# A minibinder against a Limosilactobacillus NUDIX hydrolase

The starting design was a 65-residue minibinder that sat on a Limosilactobacillus NUDIX hydrolase through one strand, two helices and their adjoining loops.

Target sequence: MILEKQWRAPVKQFTLEIPAGKVDDRDQGDLRACAVRELNEETRLAAEHLDQVNATASSVGFSDEVITLFVARGLRPVDHALPKDQDEELSLLKVSLKEALEMVATGQIIDMKTVMAIYYWASQQVN

Starting binder: QAPAPDDDPVIVGIRYEPGADAKDNGESARSFAALLAAMARLAESDFLTERDRRDLLRFIRRFLQ

Structure prediction before any mutation:
Amino acid sequence: MILEKQWRAPVKQFTLEIPAGKVDDRDQGDLRACAVRELNEETRLAAEHLDQVNATASSVGFSDEVITLFVARGLRPVDHALPKDQDEELSLLKVSLKEALEMVATGQIIDMKTVMAIYYWASQQVN
Amino acid sequence: QAPAPDDDPVIVGIRYEPGADAKDNGESARSFAALLAAMARLAESDFLTERDRRDLLRFIRRFLQ
Repeated sequence: MILEKQWRAPVKQFTLEIPAGKVDDRDQGDLRACAVRELNEETRLAAEHLDQVNATASSVGFSDEVITLFVARGLRPVDHALPKDQDEELSLLKVSLKEALEMVATGQIIDMKTVMAIYYWASQQVN
Repeated sequence: QAPAPDDDPVIVGIRYEPGADAKDNGESARSFAALLAAMARLAESDFLTERDRRDLLRFIRRFLQ
């Protein structure tokens, strides 16, 4: 799993979060296209398989935005890197499932979508 | 040396506004209920340590209240 180390000015600390982005006009309402674009921009990877997992339902009561997860497998470097937003001082960290669970337990990962992603990933190991 | 390709997934979070006419053509999309059920099966398995199981159960409870 790849995490981004992000500075969060309101809380004056770094967070560890999965790559994420918002659907915009470039995506033309296509959530899968958005996931492909964000994966390129933030990690420079392309995926052979991209599965959608709905992480929040309308009844969950978060913000007016809905968050969904895409699980990318069969990863390889992109042919054409897209320009990424460099205003954020992002660093990428590759973690194992064991490391990710440890970071959740010690409070190093508190971001909701990231915790959901880690537990979903762990659930796939039980099959 | 280039690291060997690993089979670990990369997970990307996508935010969108409800009613923005988003088009999701993924036929394998999991519902939120299915996600919670998968987490419940994880909690019942031997995969997690006792600590991690307790943390997971606490996390799941946030969505059942």

The binder's strand, Val10 to Tyr16, formed backbone hydrogen bonds with target Val66 to Ala72 on one side and Pro19 to Val23 on the other. Its helices covered a largely hydrophobic target surface around Met116 and Tyr119. All structures, gains, losses and neutral results here were computed, not measured.

Each candidate was built on the reference, the best design up to that point, and compared with it. Substituted residues are always the binder's, and their contact partners the target's.

## Candidate 1

Val12→Leu altered a contact with target Pro19 and Leu39, Arg15→Asn one with Ile67, and Leu42→Met one with Ala122 and Ser123. Computed binding went down. Leu12 added Glu38 and Met42 added Val126, while Asn15 traded Ile67 for Lys22. Binder Ser45 lost Val126, so the methionine may merely have displaced a neighbour.

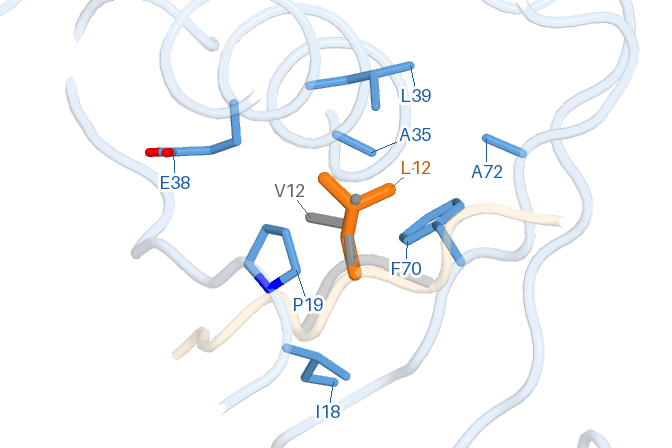
Val12→Leu near target Pro19, Glu38 and Leu39, with the old side chain gray, the new one orange and target residues blue. Dashes in these pictures mark polar contacts in a single prediction; the text goes by what most predictions agree on, which may be fewer bonds.

## Candidate 2

Glu17→Gln replaced a salt-bridge partner of target Lys22, while Arg30→Ala and Leu35→Gly shortened side chains lying against Val53 and Tyr120. Predicted affinity fell. Gln17 hydrogen-bonded to Asp64, but positions 30 and 35 lost steady contact, including the backbone bonds from 30 to Gln52 and Asn54. Their bulk may have anchored this region.

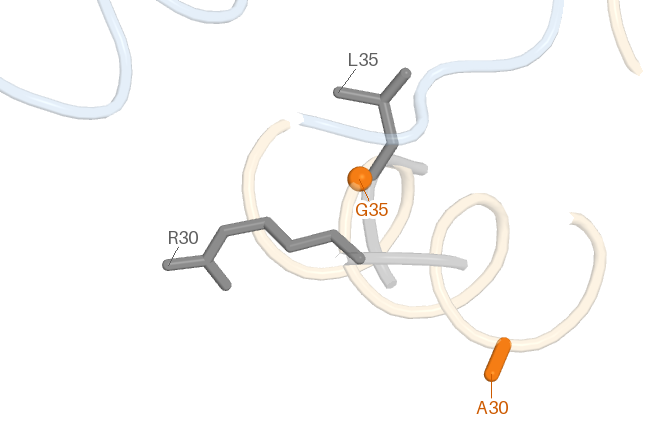
Arg30→Ala and Leu35→Gly, with the old binder superimposed on the new pose.

## Candidate 3

Ile11→Leu changed a strand residue touching target Met1, Leu69, Val71 and Ala117. It came with Pro18→Gly, beside Asp64 and Val66, and Leu56→Met, on Tyr119. The set was predicted to destabilize the complex. Leu11 exchanged Met1 and Leu69 for Trp121, Gly18 disengaged, and Met56 kept Tyr119. A poorer strand fit or a floppier loop could explain this.

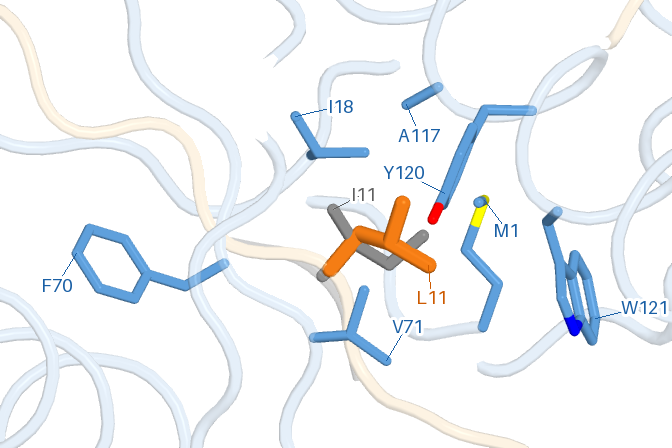
Ile11→Leu among target Met1, Val71, Ala117 and Trp121.

## Candidate 4

Lys23→Gly removed a side chain grazing target Gly29 to Leu31. Leu42→Gln and Phe47→Gln replaced hydrophobic residues resting on Ala122 and Ser123, and on Leu97, Gln125 and Val126, respectively. Predicted affinity fell sharply, and the binder could not be placed reliably. Polar amides probably suited this patch poorly.

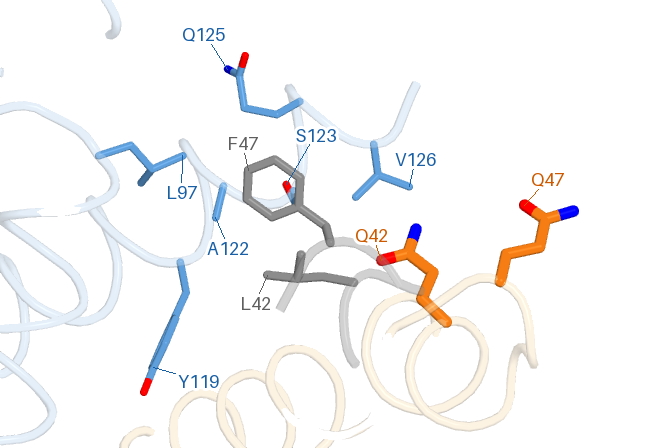
Leu42→Gln and Phe47→Gln overlaid on the reference pose, near target Leu97, Ala122 and Val126.

## Candidate 5

Asp6→Arg reversed a charge paired with target Lys94, Ile11→Leu revisited the site by Met1 and Leu69, and Ala38→Ser changed a marginal contact with Ser123. Computed binding went down. The salt bridge vanished, while Ser38 stayed peripheral. As in candidate 3, Leu11 lost Met1 and Leu69 and binder Val12 lost Pro19 and Leu39, suggesting that β-branched isoleucine seated the strand better.

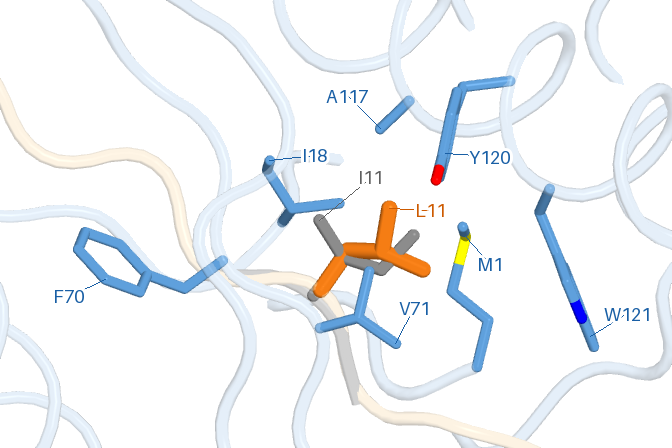
Ile11→Leu beside target Val71, Ala117 and Tyr120.

## Candidate 6

Pro9→Leu changed a residue against target Val71, Arg73 and Trp121, Gly13→Ala one backbone-bonded to Pro19 and Gly21, and Met39→Phe one on Met116 and Tyr119. Predicted affinity held about level, and the reference stayed. Leu9 gained a backbone bond to Ile2, Ala13 reached Ile18, Ala20 and Lys113, and Phe39 added Tyr120. Loop contacts lost elsewhere may have offset these gains.

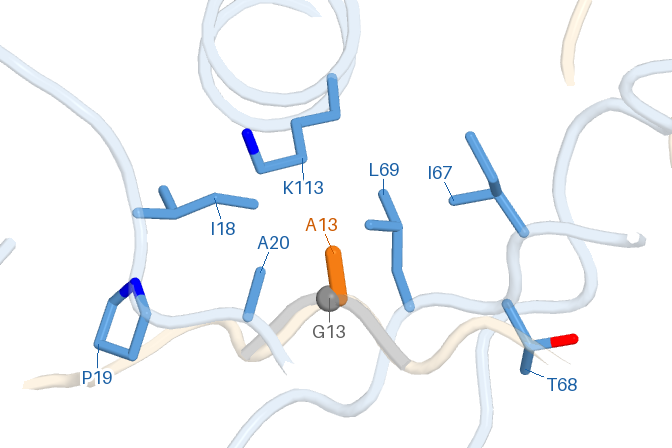
Gly13→Ala near target Ile18, Ala20 and Lys113.

## Candidate 7

Pro18→Ala, by target Asp64 and Val66, accompanied Met39→Tyr, on Met116 and Tyr119, and Leu42→Tyr, on Ala122 and Ser123. These were predicted to destabilize the complex greatly, and no dependable pose emerged. Two tyrosines on one helix face may have crowded the target helix.

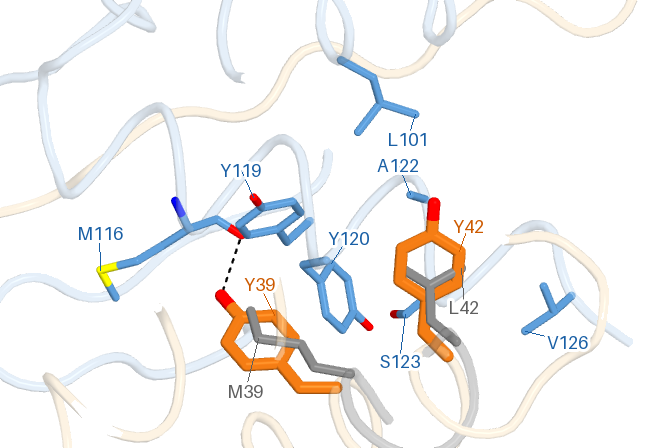
Leu42→Tyr and Met39→Tyr with target Met116, Tyr119 and Ala122.

## Candidate 8

Ala29→Thr changed a loop residue touching target Gln52, and Arg30→Leu one that lay on Val53 and hydrogen-bonded to Tyr120. Phe63→Leu replaced a ring against Val60, Met112 and Met116. Computed binding went up, making this the reference.

Thr29 added a hydrogen bond to Gln52, as did the backbone of binder Ser28. Leu30 retained the packing and backbone bonds that alanine had lost, so bulk probably mattered more than charge there. Leu63 only brushed the methionines, making the loop the likelier source of the gain, although no substitution was isolated.

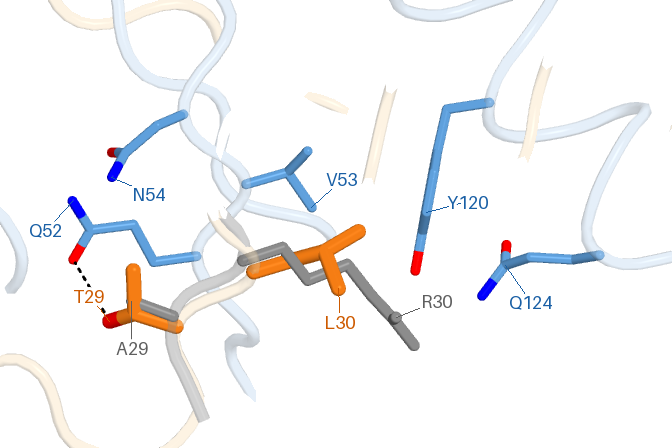
Arg30→Leu and Ala29→Thr alongside target Gln52, Val53, Asn54 and Tyr120.

## Candidate 9

Tyr16→Trp enlarged a ring set among target Val23, Leu31, Val66 and Thr68. With it came Ala38→Ile, at the edge of Ser123, and Leu42→Thr, on Tyr119, Ala122 and Ser123. Predicted affinity fell steeply, leaving the pose uncertain. The indole may have been too large, or the two β-branched residues may have weakened the helix.

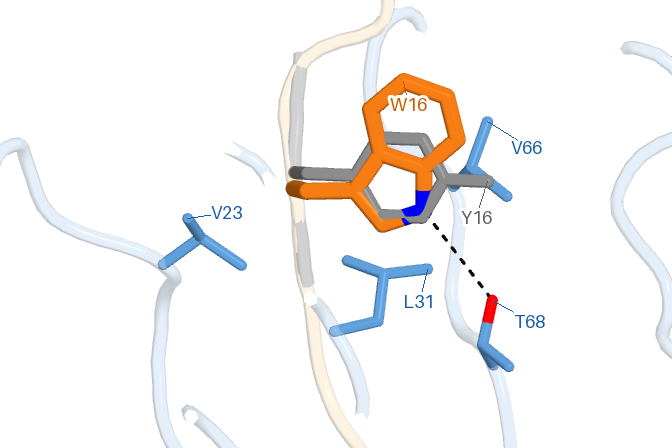
Tyr16→Trp amid target Val23, Leu31, Val66 and Thr68.

## Candidate 10

Asp8→Asn altered a contact with target Trp121, Ile14→Leu one with Cys34, Ala35, Glu38 and Phe70, and Ser28→Thr a residue backbone-bonded to Gln52. Computed binding was essentially unchanged, and none was kept. Asn8 hydrogen-bonded to the backbones of Met1 and Val95, Thr28 preserved its bond, and Leu14 swapped Glu38 for Val23 and Leu31. That pocket apparently accepted either aliphatic shape.

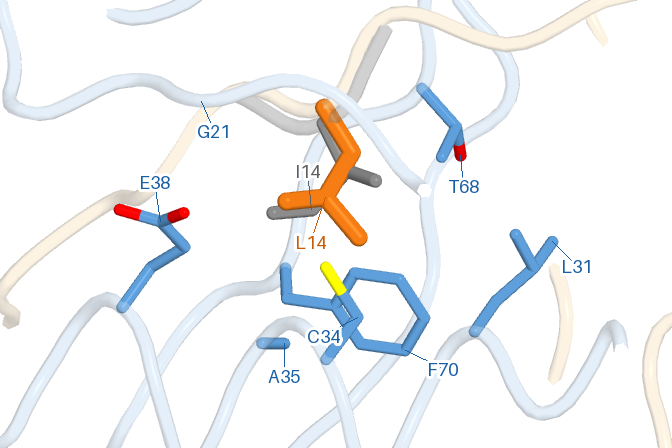
Ile14→Leu near target Leu31, Cys34, Ala35 and Phe70.

## Candidate 11

Pro3→Val changed a residue without a steady partner. Val10→Trp enlarged one against target Ile2, Leu39 and Leu75, and Leu42→Trp one against Tyr119, Ala122 and Ser123. Computed binding went far down, with no trustworthy placement. Either site may have lacked room for tryptophan.

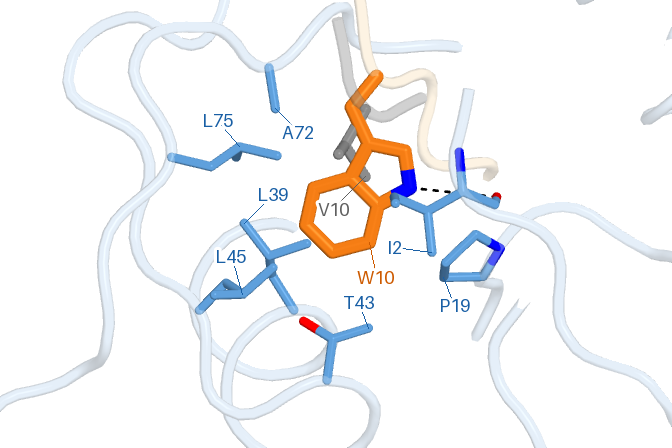
Val10→Trp among target Ile2, Leu39 and Leu75.

## Candidate 12

Ala38→Ser, just within reach of target Ser123, joined Ser45→Gln, on Val126, and Leu56→Tyr, on Tyr119. The combination was predicted to destabilize the complex severely, and its geometry was unresolved. Because candidate 5 had kept a pose with Ser38, the larger side chains at 45 and 56 were the likelier causes.

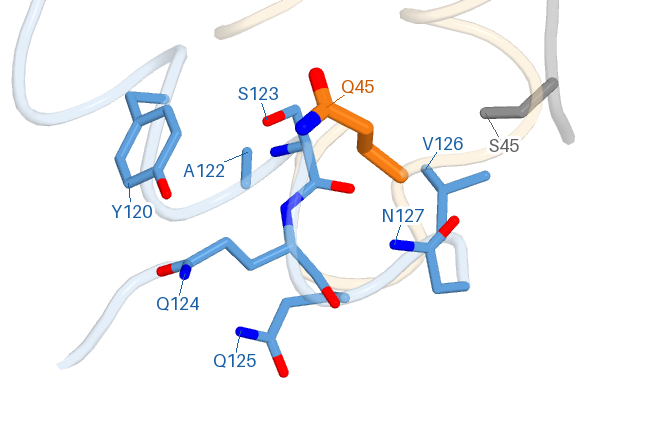
Ser45→Gln overlaid on the reference pose, near target Gln125, Val126 and Asn127.

## Candidate 13

Ala4→Trp lay outside the steady interface, Leu35→Met faced target Val53 and Tyr120, and Leu42→Lys faced Tyr119, Ala122 and Ser123. Predicted affinity fell heavily. No reliable structure showed why, but burying lysine's charge could have been costly.

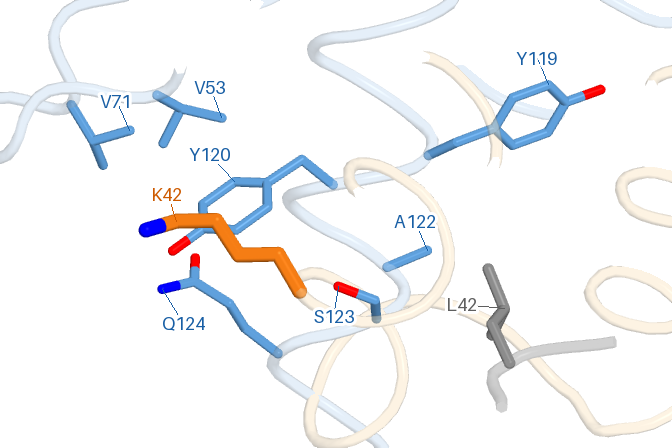
Leu42→Lys overlaid on the reference pose, by target Tyr119, Ala122 and Ser123.

## Candidate 14

Leu42→Lys returned at the same patch, now with Pro18→Ile, against target Asp64, Glu65 and Val66, and Ser45→Val, against Val126. Computed binding again went down sharply, without a credible pose. The repetition pointed toward the lysine, though it did not clear the other substitutions.

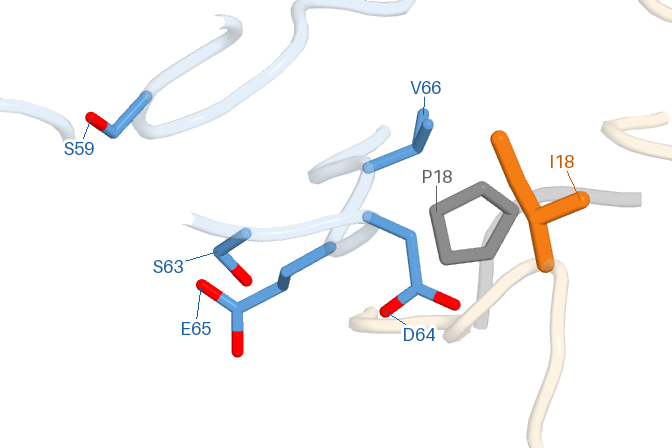
Pro18→Ile beside target Asp64, Glu65 and Val66.

## Candidate 15

Val10→Ala trimmed the residue touching target Ile2, Leu39 and Leu75. Ala22→Val enlarged one on Leu31, and Asp55→Thr neutralized one skimming Ala105 and Tyr119. Predicted affinity rose, and all three entered the reference.

Ala10 kept Leu75 and its backbone bond to Ala72, Val22 stayed on Leu31, and Thr55 settled against Val104. Binder Pro9 also gained a backbone bond to Met1. The smaller residue may have eased the strand's entry, and threonine may have suited the nonpolar surface better than aspartate, but their shares could not be separated.

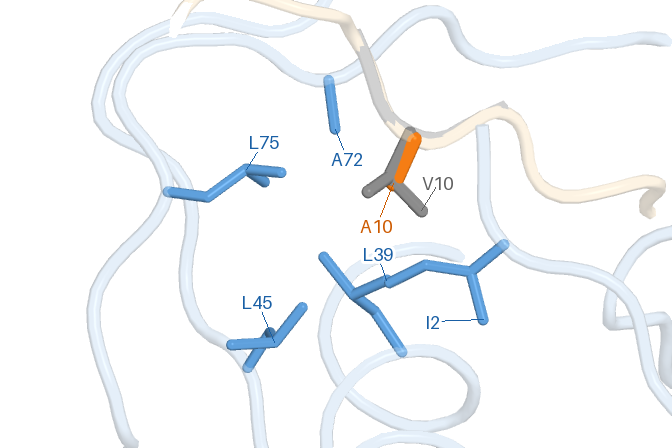
Val10→Ala near target Ile2, Leu39, Ala72 and Leu75.

## Candidate 16

Leu42→Phe changed the contact with target Tyr119, Ala122 and Ser123, and Phe47→Leu that with Leu97 and Gln125. Phe59→Arg replaced a ring nestled among Met112, Val115, Met116 and Tyr119. Together they were predicted to destabilize the complex strongly. Phe42 shifted toward Leu101 and Val126, Leu47 hardly reached the target, and Arg59 lost both methionines, suggesting poorer hydrophobic coverage.

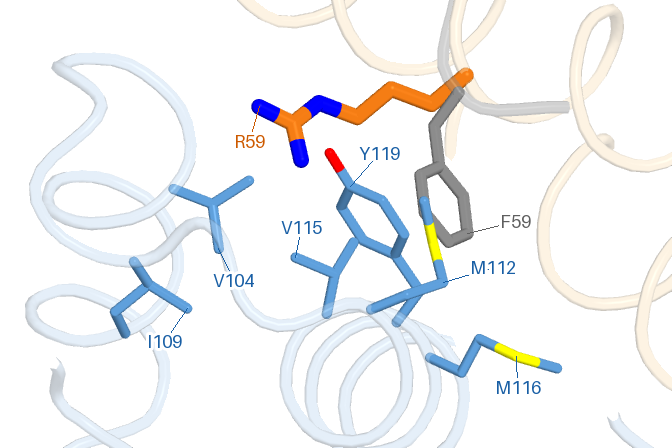
Phe59→Arg with target Met112, Val115, Met116 and Tyr119.

## Candidate 17

Gly13→Met added a side chain where the backbone paired with target Pro19 and Gly21. Ile14→His changed the residue against Cys34, Ala35, Glu38 and Phe70, and Phe59→Val shrank the one by Met112 and Met116. Computed binding went down substantially. Met13 reached Ile67, Leu69 and Lys113, and His14 hydrogen-bonded to the Ala35 backbone, but Val59 lost both methionines. That loss, or burial of a polar ring, may have outweighed the additions.

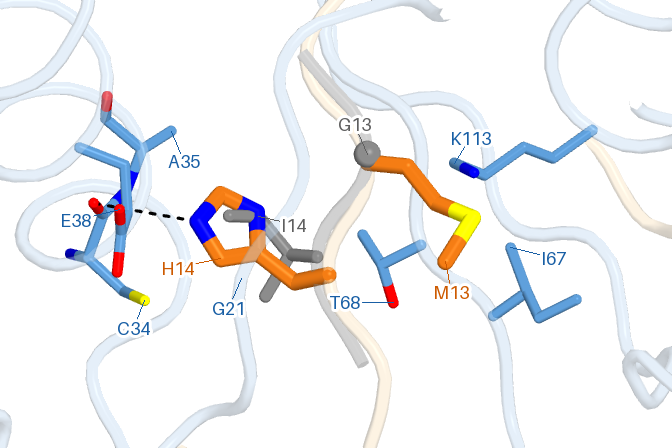
Ile14→His and Gly13→Met near target Ala35, Glu38, Ile67 and Lys113.

## Candidate 18

Ile11→Phe altered the contact with target Met1, Leu69, Val71 and Ala117, Val22→Tyr that with Leu31, and Phe59→Ile that with the methionine-lined patch. Predicted affinity fell by a wide margin. Both new rings found extra partners, yet Phe11 lost Leu69, as leucine had. Ile59 missed Met112 and Met116, which phenylalanine's broad ring seemed better able to span.

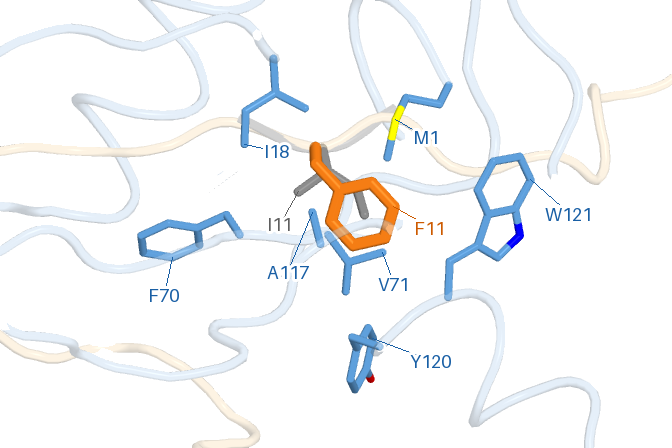
Ile11→Phe among target Ile18, Val71, Tyr120 and Trp121.

## What the predictions favored

Candidate 15 was the best design, with predicted affinity far above the start. It carried Val10→Ala, Ala22→Val, Ala29→Thr, Arg30→Leu, Asp55→Thr and Phe63→Leu, and its interface was modelled with confidence.

Final binder: QAPAPDDDPAIVGIRYEPGADVKDNGESTLSFAALLAAMARLAESDFLTERDRRTLLRFIRRLLQ

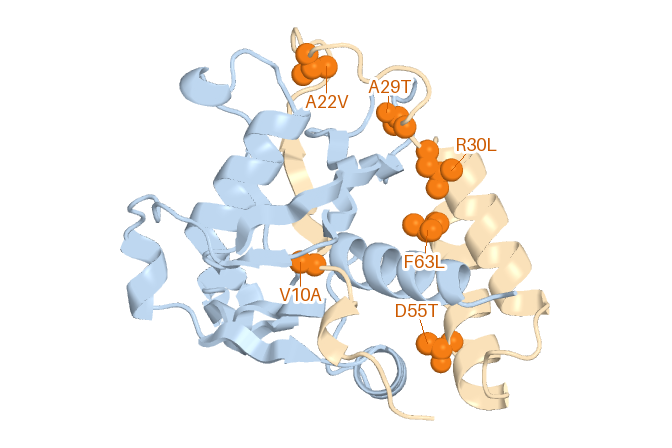
The final complex, with the target pale blue, the binder pale orange and side chains differing from the start as orange spheres.

Because substitutions always came in groups, preferences at single positions remain inferences. Along the binder's strand, the predictions favored intact backbone pairing, with a small residue at 10, isoleucine at 11, valine at 12, glycine or alanine at 13, isoleucine or leucine at 14, and tyrosine at 16. In the loops, they favored acidic residues at 6 and 17 facing target Lys94 and Lys22, a hydrogen-bonding side chain at 29 for target Gln52, and nonpolar bulk at 30.

Against the target's final helix and its surroundings, they favored binder Leu35, Leu42, Phe47 and Phe59. Every candidate replacing Leu42 or Phe59 lowered computed binding, usually greatly. The predictions disfavored polar or charged groups at these hydrophobic anchors, large rings at 10, 11 or 42, and stripping the side chains from 30 and 35.